The target is an Imm45 family immunity protein from Pseudomonas.

Target sequence: MDVRRKLVDIKSEVVERGNVLTVSGSKSYEGKVDFMVFETGMSDRPYGLIVSSGYKAGLILAYLPPSSARTRGGIDRKWLIEEWSKWVCPESDVRDVWWRPYYEAD

Starting binder: MSKELKEFKAYVEKQFRDARIGIKENGVPKDEQHTALNKKAFELLMNPDSKVLKFLLSEPELSQEAQEIVHKTFDEELAILLS

The predicted pose of the binder on its target:
Amino acid sequence: MDVRRKLVDIKSEVVERGNVLTVSGSKSYEGKVDFMVFETGMSDRPYGLIVSSGYKAGLILAYLPPSSARTRGGIDRKWLIEEWSKWVCPESDVRDVWWRPYYEAD
Amino acid sequence: MSKELKEFKAYVEKQFRDARIGIKENGVPKDEQHTALNKKAFELLMNPDSKVLKFLLSEPELSQEAQEIVHKTFDEELAILLS
């Protein structure tokens, strides 16, 4: 069951903890990589992205600034799209990023 | 702080400092400088040949502190770059 939608096309204004972003690397021959949103518990970096697929899984890719966070929680989707190249992955096009709400257990 | 972690910190500081200096010397436009430094951070964390990535994978007990060093050093060098 494929519930993925492009990040730029989802209706939600928020990207929540546990959401998964699937990104093609700068070299498509290396395949795709998943980043999962997590909460840090820190006010100066309230959210981060952790690699959640492949042999690099478990590495923290980025800690995001307070401006990424909505007052009611989660990452502001518009901020994430606008700041993608500066804060997340400058070698990828945010318009090609896939979003899904969570991994499903097998 | 362990000796391994102190050496790692010094290496990371050099990597970002050299990147900041190169960004200035190459005349990278001001509105692209944040992205250029972020590209260096991405390279250090994701490139299989990176000594930073190799350290993170080989030293699991230190990995969280090492990743914090990378991110704090990035923030400090970004502040200098954009000041």

The structures and binding effects described here are computed predictions, not laboratory measurements.

The first mutant is K39R+E68Q. Binder Lys39, in helix 2, lies against target Pro90 and Glu91, while Glu68 has no steady contact. Predicted binding is weaker than for the starting design, which remains the running best. The mutant has no reliable pose, so it is unclear why a pair that even keeps the positive charge near Glu91 falls short.

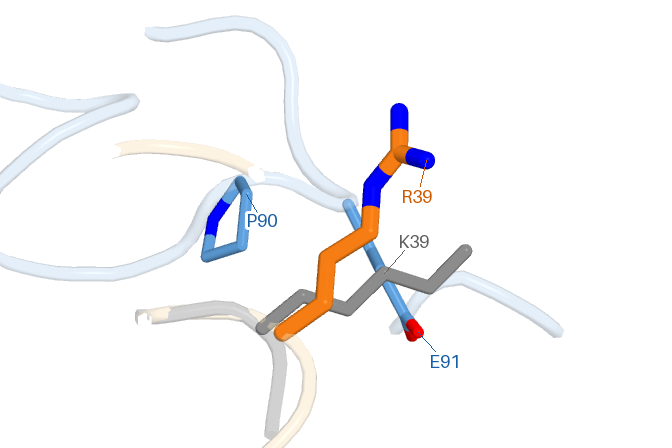
K39R (old side chain gray, new orange) near target Pro90 and Glu91 (blue), overlaid on the earlier pose. Dashes in these pictures mark polar contacts in a single prediction; a bond that most other predictions lack is treated as absent in the text.

H34I+F42W alters two helix 2 residues: His34, which rests on target Lys86 and Trp87, and Phe42, which meets target Leu61 and Cys89. The pair weakens predicted binding and leaves the binder's placement uncertain. Isoleucine lacks histidine's polar ring, and tryptophan needs extra room; either could matter.

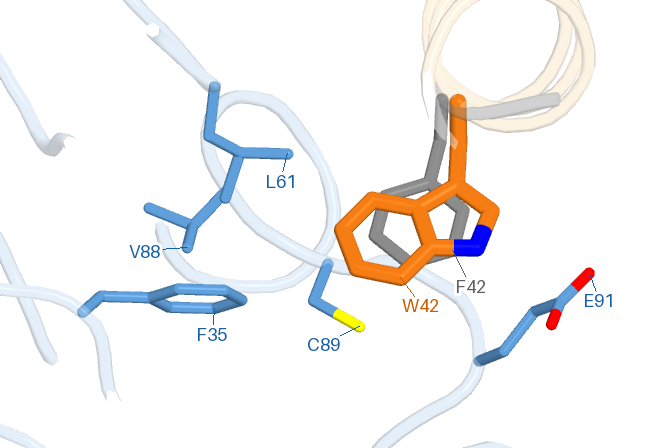
F42W overlaid on the earlier pose, with target Phe35, Leu61, Val88, Cys89 and Glu91.

H34Q+D75N changes the same histidine along with Asp75, which forms a salt bridge from helix 4 to target Arg45. Binding is predicted to be weaker. No dependable pose emerges, but neutral asparagine cannot preserve the charge pairing, which may contribute.

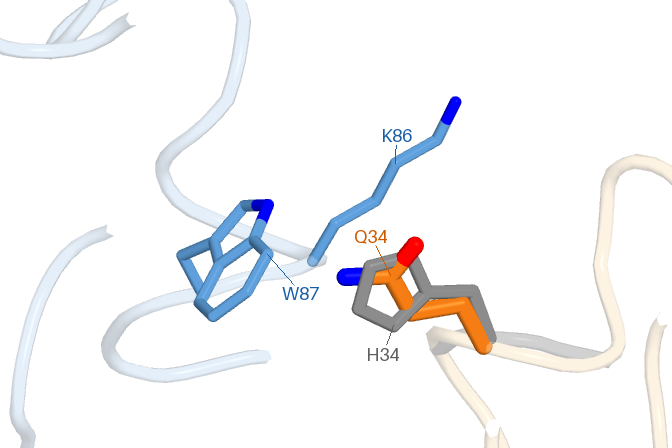
H34Q beside target Lys86 and Trp87, overlaid on the earlier pose.

In N38D+F42L, Phe42 is replaced together with Asn38, which touches target Lys86 and Trp87 and hydrogen-bonds to the Lys86 backbone. This mutant has weaker predicted binding and no settled placement. Aspartate lacks asparagine's side-chain hydrogen-bond donor, and leucine offers less surface than phenylalanine.

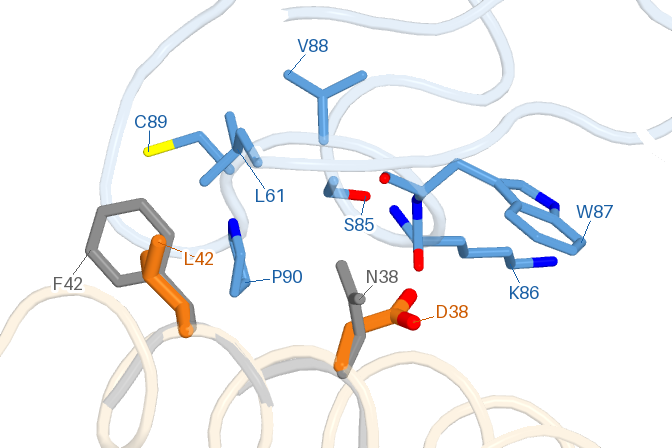
N38D+F42L overlaid on the earlier pose, near target Leu61 and Ser85 through Pro90.

H34M+N38I replaces both binder residues facing target Lys86 and Trp87. Predicted binding weakens. The complex cannot be modelled reliably, though two nonpolar side chains may be poor partners for a patch that offers backbone hydrogen bonds.

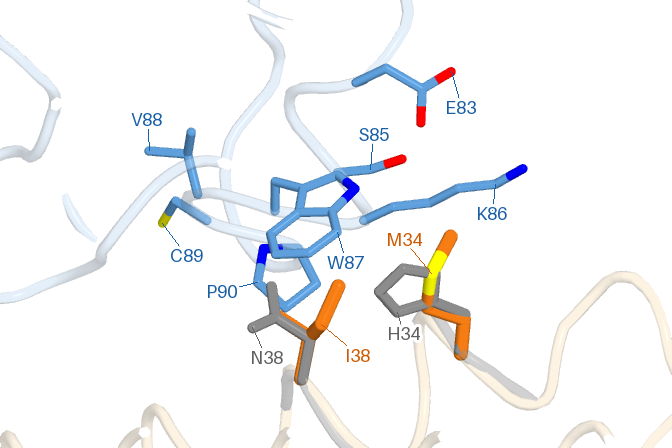
H34M+N38I overlaid on the earlier pose, near target Glu83 and Ser85 through Pro90.

H34Q+H71M pairs a change at that patch with one at helix 4 His71, which lies on target Ala62 and Tyr63. The result is weaker predicted binding. With the pose in doubt, neither lost ring can be singled out.

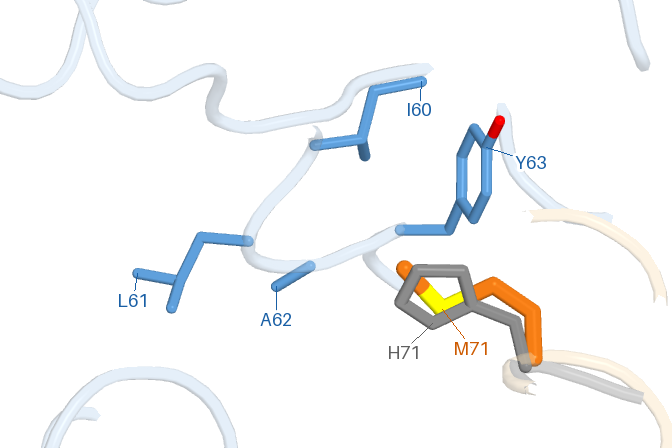
H71M beside target Ile60, Leu61, Ala62 and Tyr63, overlaid on the earlier pose.

K39N+L45Y shortens the lysine beside target Pro90 and Glu91 and enlarges binder Leu45, which only grazes target Leu59, Ile60 and Leu61. Predicted binding falls, and no trustworthy pose is found. Losing the positive charge near Glu91 or crowding the target loop could be responsible.

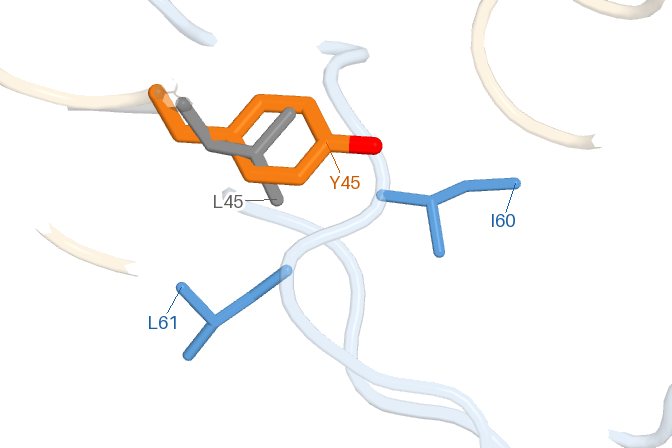
L45Y near target Ile60 and Leu61, overlaid on the earlier pose.

F42L+L45F moves an aromatic ring one turn along helix 2, from the contact with target Leu61 and Cys89 to the marginal position 45. The exchange gives weaker predicted binding and an uncertain complex. A ring at 45 apparently does not substitute for one at 42.

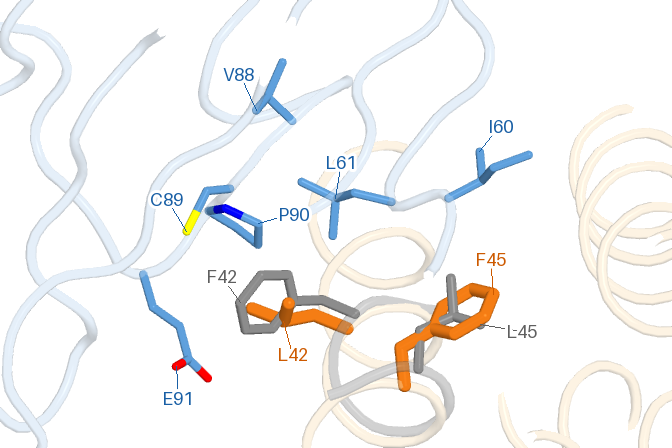
F42L+L45F overlaid on the earlier pose, near target Ile60, Leu61 and Val88 through Glu91.

F42L+L57F combines the same Phe42 mutation with one at helix 3 Leu57, which touches target Tyr55. Predicted binding is again weaker, without a credible pose. F42L recurs in three unsuccessful mutants, which hints that the ring matters, although it is never tested alone.

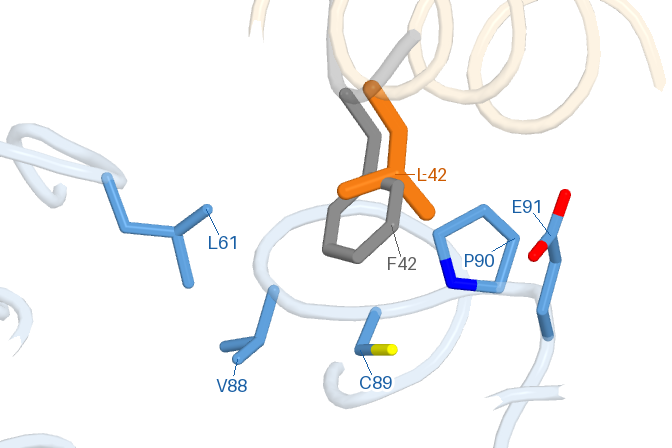
F42L overlaid on the earlier pose, near target Leu61 and Val88 through Glu91.

M46F+D75N changes the partner of target Arg45 and also Met46, a helix 2 residue that contacts target Val51 and Leu61 and bonds through its backbone to Lys56. Predicted binding is much stronger, and this becomes the running best. Phe46 keeps the Val51 and Leu61 contacts and also lies against target Tyr29, Phe35 and Lys56, while Asn75 hydrogen-bonds to Arg45. Elsewhere, binder His34 gains a hydrogen bond to the Lys86 backbone, and Thr35 one to Ser85. The broad ring plausibly fills a hydrophobic, aromatic pocket better than methionine, though this pair alone cannot apportion the gain.

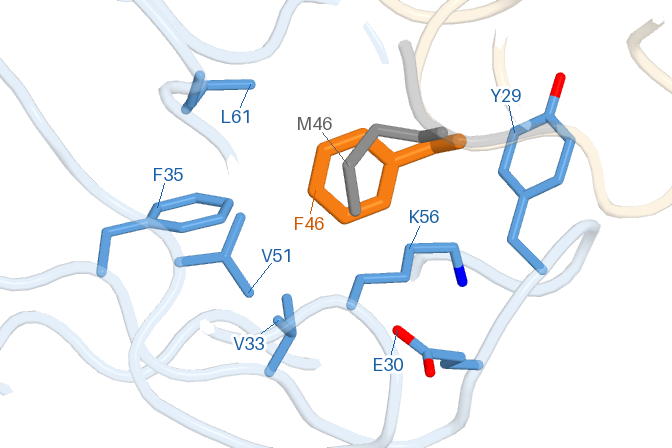
M46F among target Tyr29, Glu30, Val33, Phe35, Val51, Lys56 and Leu61.

On this background comes N38F+F74D. Binder Asn38 now bonds to the backbone of target Ser85 and Lys86, and Phe74 brushes Lys86 and Trp87. Predicted binding is far weaker, and the placement becomes unreliable. A phenyl ring cannot make asparagine's hydrogen bonds, and aspartate puts a charge where a hydrophobic group was.

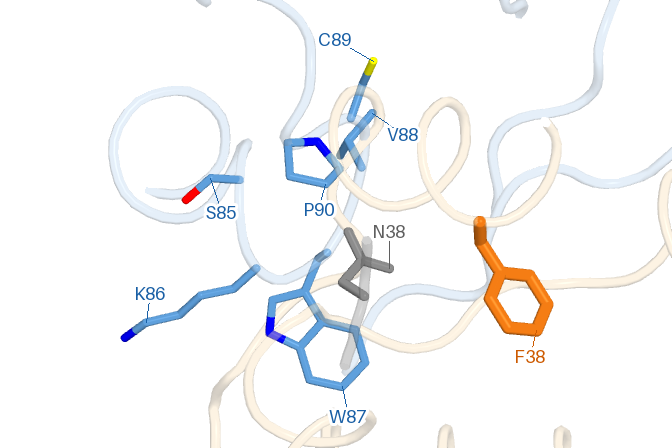
N38F beside target Ser85 through Pro90, overlaid on the earlier pose.

H34I+F42W returns, now with His34 bonded to the target's Lys86 backbone and Phe42 touching target Tyr29, Leu61 and Cys89. Predicted binding drops sharply below the running best. Trp42 adds target Phe35 to its contacts, but Ile34 only touches Lys86, losing the hydrogen bond and Trp87. Binder Thr35 and Asn38 lose their bonds to Ser85, and Asn38 leaves Trp87. The extra aromatic contact seems not to repay the disrupted polar network.

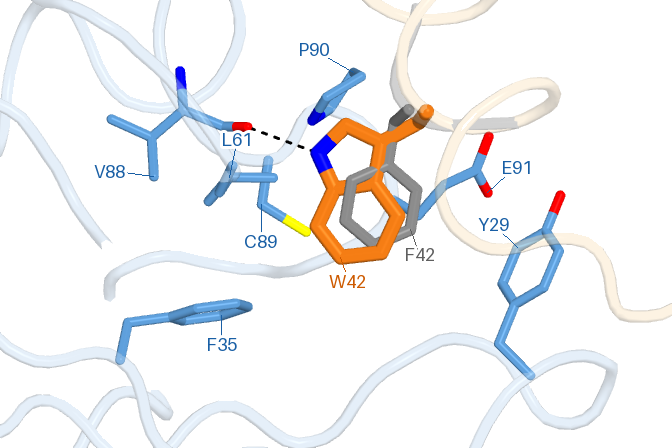
F42W among target Tyr29, Phe35, Leu61 and Val88 through Glu91.

A10E+A41R replaces alanines in helices 1 and 2, neither in steady contact with the target. Predicted binding is stronger, and both mutations join the running best. Glu10 stays off the interface, whereas Arg41 hydrogen-bonds to the backbone of target Leu61, Trp87 and Val88. Binder Phe42 gains contact with Pro90 and Phe74 with Trp87, while Asn75 loses its bond to Arg45. Arginine's reach and multiple donors suit backbone carbonyls, making it the likelier contributor, though it is not isolated.

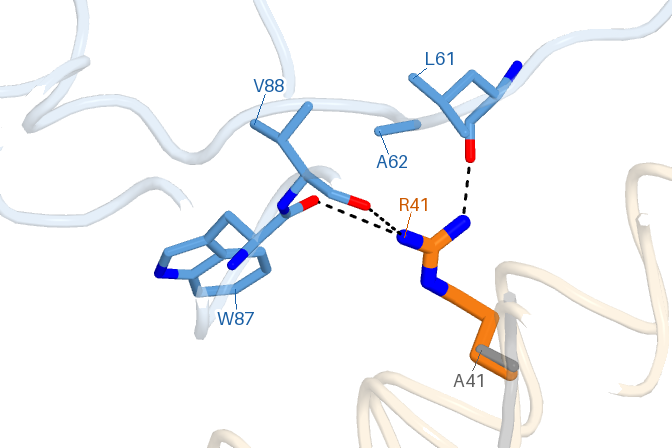
A41R with target Leu61, Ala62, Trp87 and Val88.

E43Q+F46Y alters binder Glu43, at the fringe of target Tyr29, and Phe46, seated among target Tyr29, Val51, Lys56 and Leu61. The mutant shows much weaker predicted binding and no convincing pose. The added hydroxyl may be costly to bury in a largely nonpolar pocket, but the lost charge at 43 cannot be excluded.

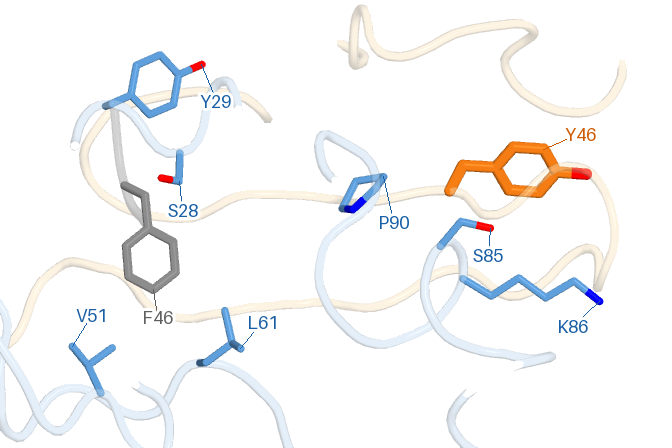
F46Y overlaid on the earlier pose, with target residues including Tyr29, Val51 and Leu61.

L53F enlarges a helix 3 residue that leans on target Lys56. Predicted binding is essentially unchanged, so leucine stays. Phe53 also reaches target Tyr55 and Leu59, and binder Phe42 picks up Glu91. However, Phe46 trades Lys56 for Leu59, and binder Pro48 leaves Tyr29. The gains and losses appear to cancel.

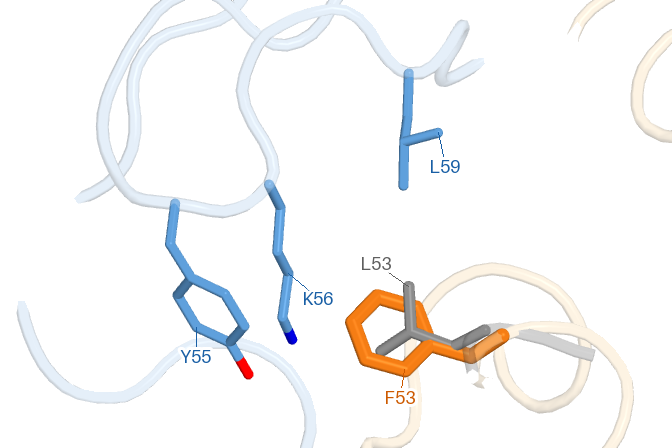
L53F beside target Tyr55, Lys56 and Leu59.

N75D restores the starting residue at a position now in only faint contact with target Arg45 and Trp87. Predicted binding strengthens, making this the running best. Asp75 recovers the salt bridge to Arg45, although binder Phe46 loses a backbone hydrogen bond to Lys56. This single mutation shows a predicted preference for aspartate and suggests that M46F drove the earlier gain despite D75N.

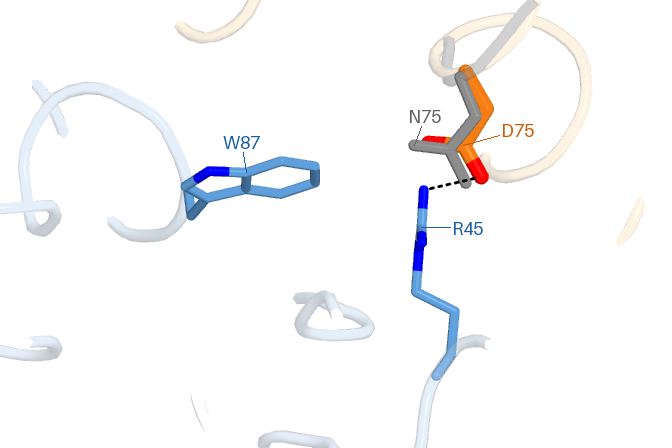
N75D with target Arg45 and Trp87.

E43Y+D75Y replaces two binder acids, one skimming target Tyr29 and the other paired with target Arg45. Predicted binding is far weaker, so the running best stands. The pose is unresolved, but tyrosine cannot form the salt bridge, and the added bulk at either site may compound that loss.

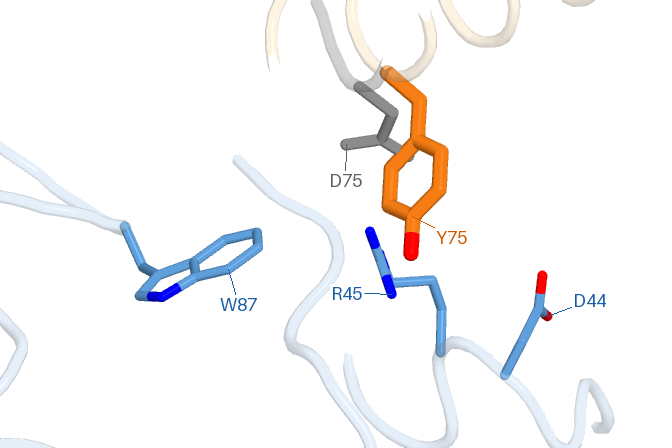
D75Y near target Asp44, Arg45 and Trp87, overlaid on the earlier pose.

The best design overall carries A10E+A41R+M46F, with a confidently modelled interface and much stronger predicted binding than the start.

Final binder: MSKELKEFKEYVEKQFRDARIGIKENGVPKDEQHTALNKKRFELLFNPDSKVLKFLLSEPELSQEAQEIVHKTFDEELAILLS

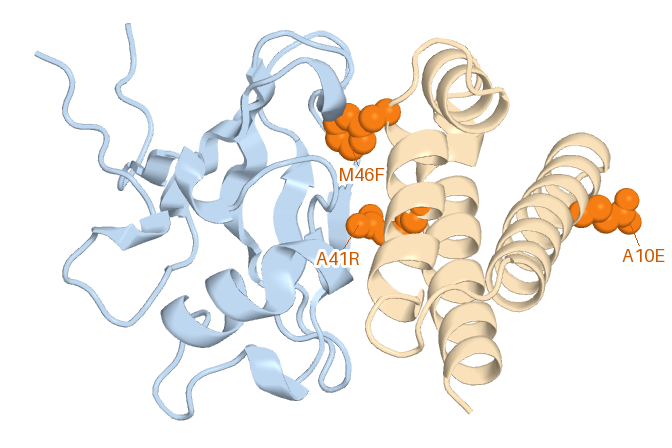
The final complex, with the target pale blue, the binder pale orange and the side chains that differ from the start as orange spheres.

Against this target, the predictions favor a hydrophobic center bordered by specific polar contacts. At the center, binder position 46 suits phenylalanine, lying among target Tyr29, Phe35, Val51 and Leu61, with Phe42 alongside on Leu61, Cys89 and Pro90. Binder His34, Thr35, Asn38 and Arg41 supply hydrogen bonds to the target's Ser85 to Val88 stretch, mostly to its backbone. Charges are matched by binder Asp75 with target Arg45 and binder Lys39 with target Glu91. Binder Leu53, Leu56 and Leu57 cover the target loop from Tyr55 to Leu59, and Gln67 and His71 bond to the Ile60 backbone.

The predictions argue against neutralizing position 75 and show no benefit from a ring at 53. They also discourage nonpolar residues at 34 and 38, resizing Phe42 and adding a hydroxyl at 46, though these cautions rest on paired mutations and are less certain.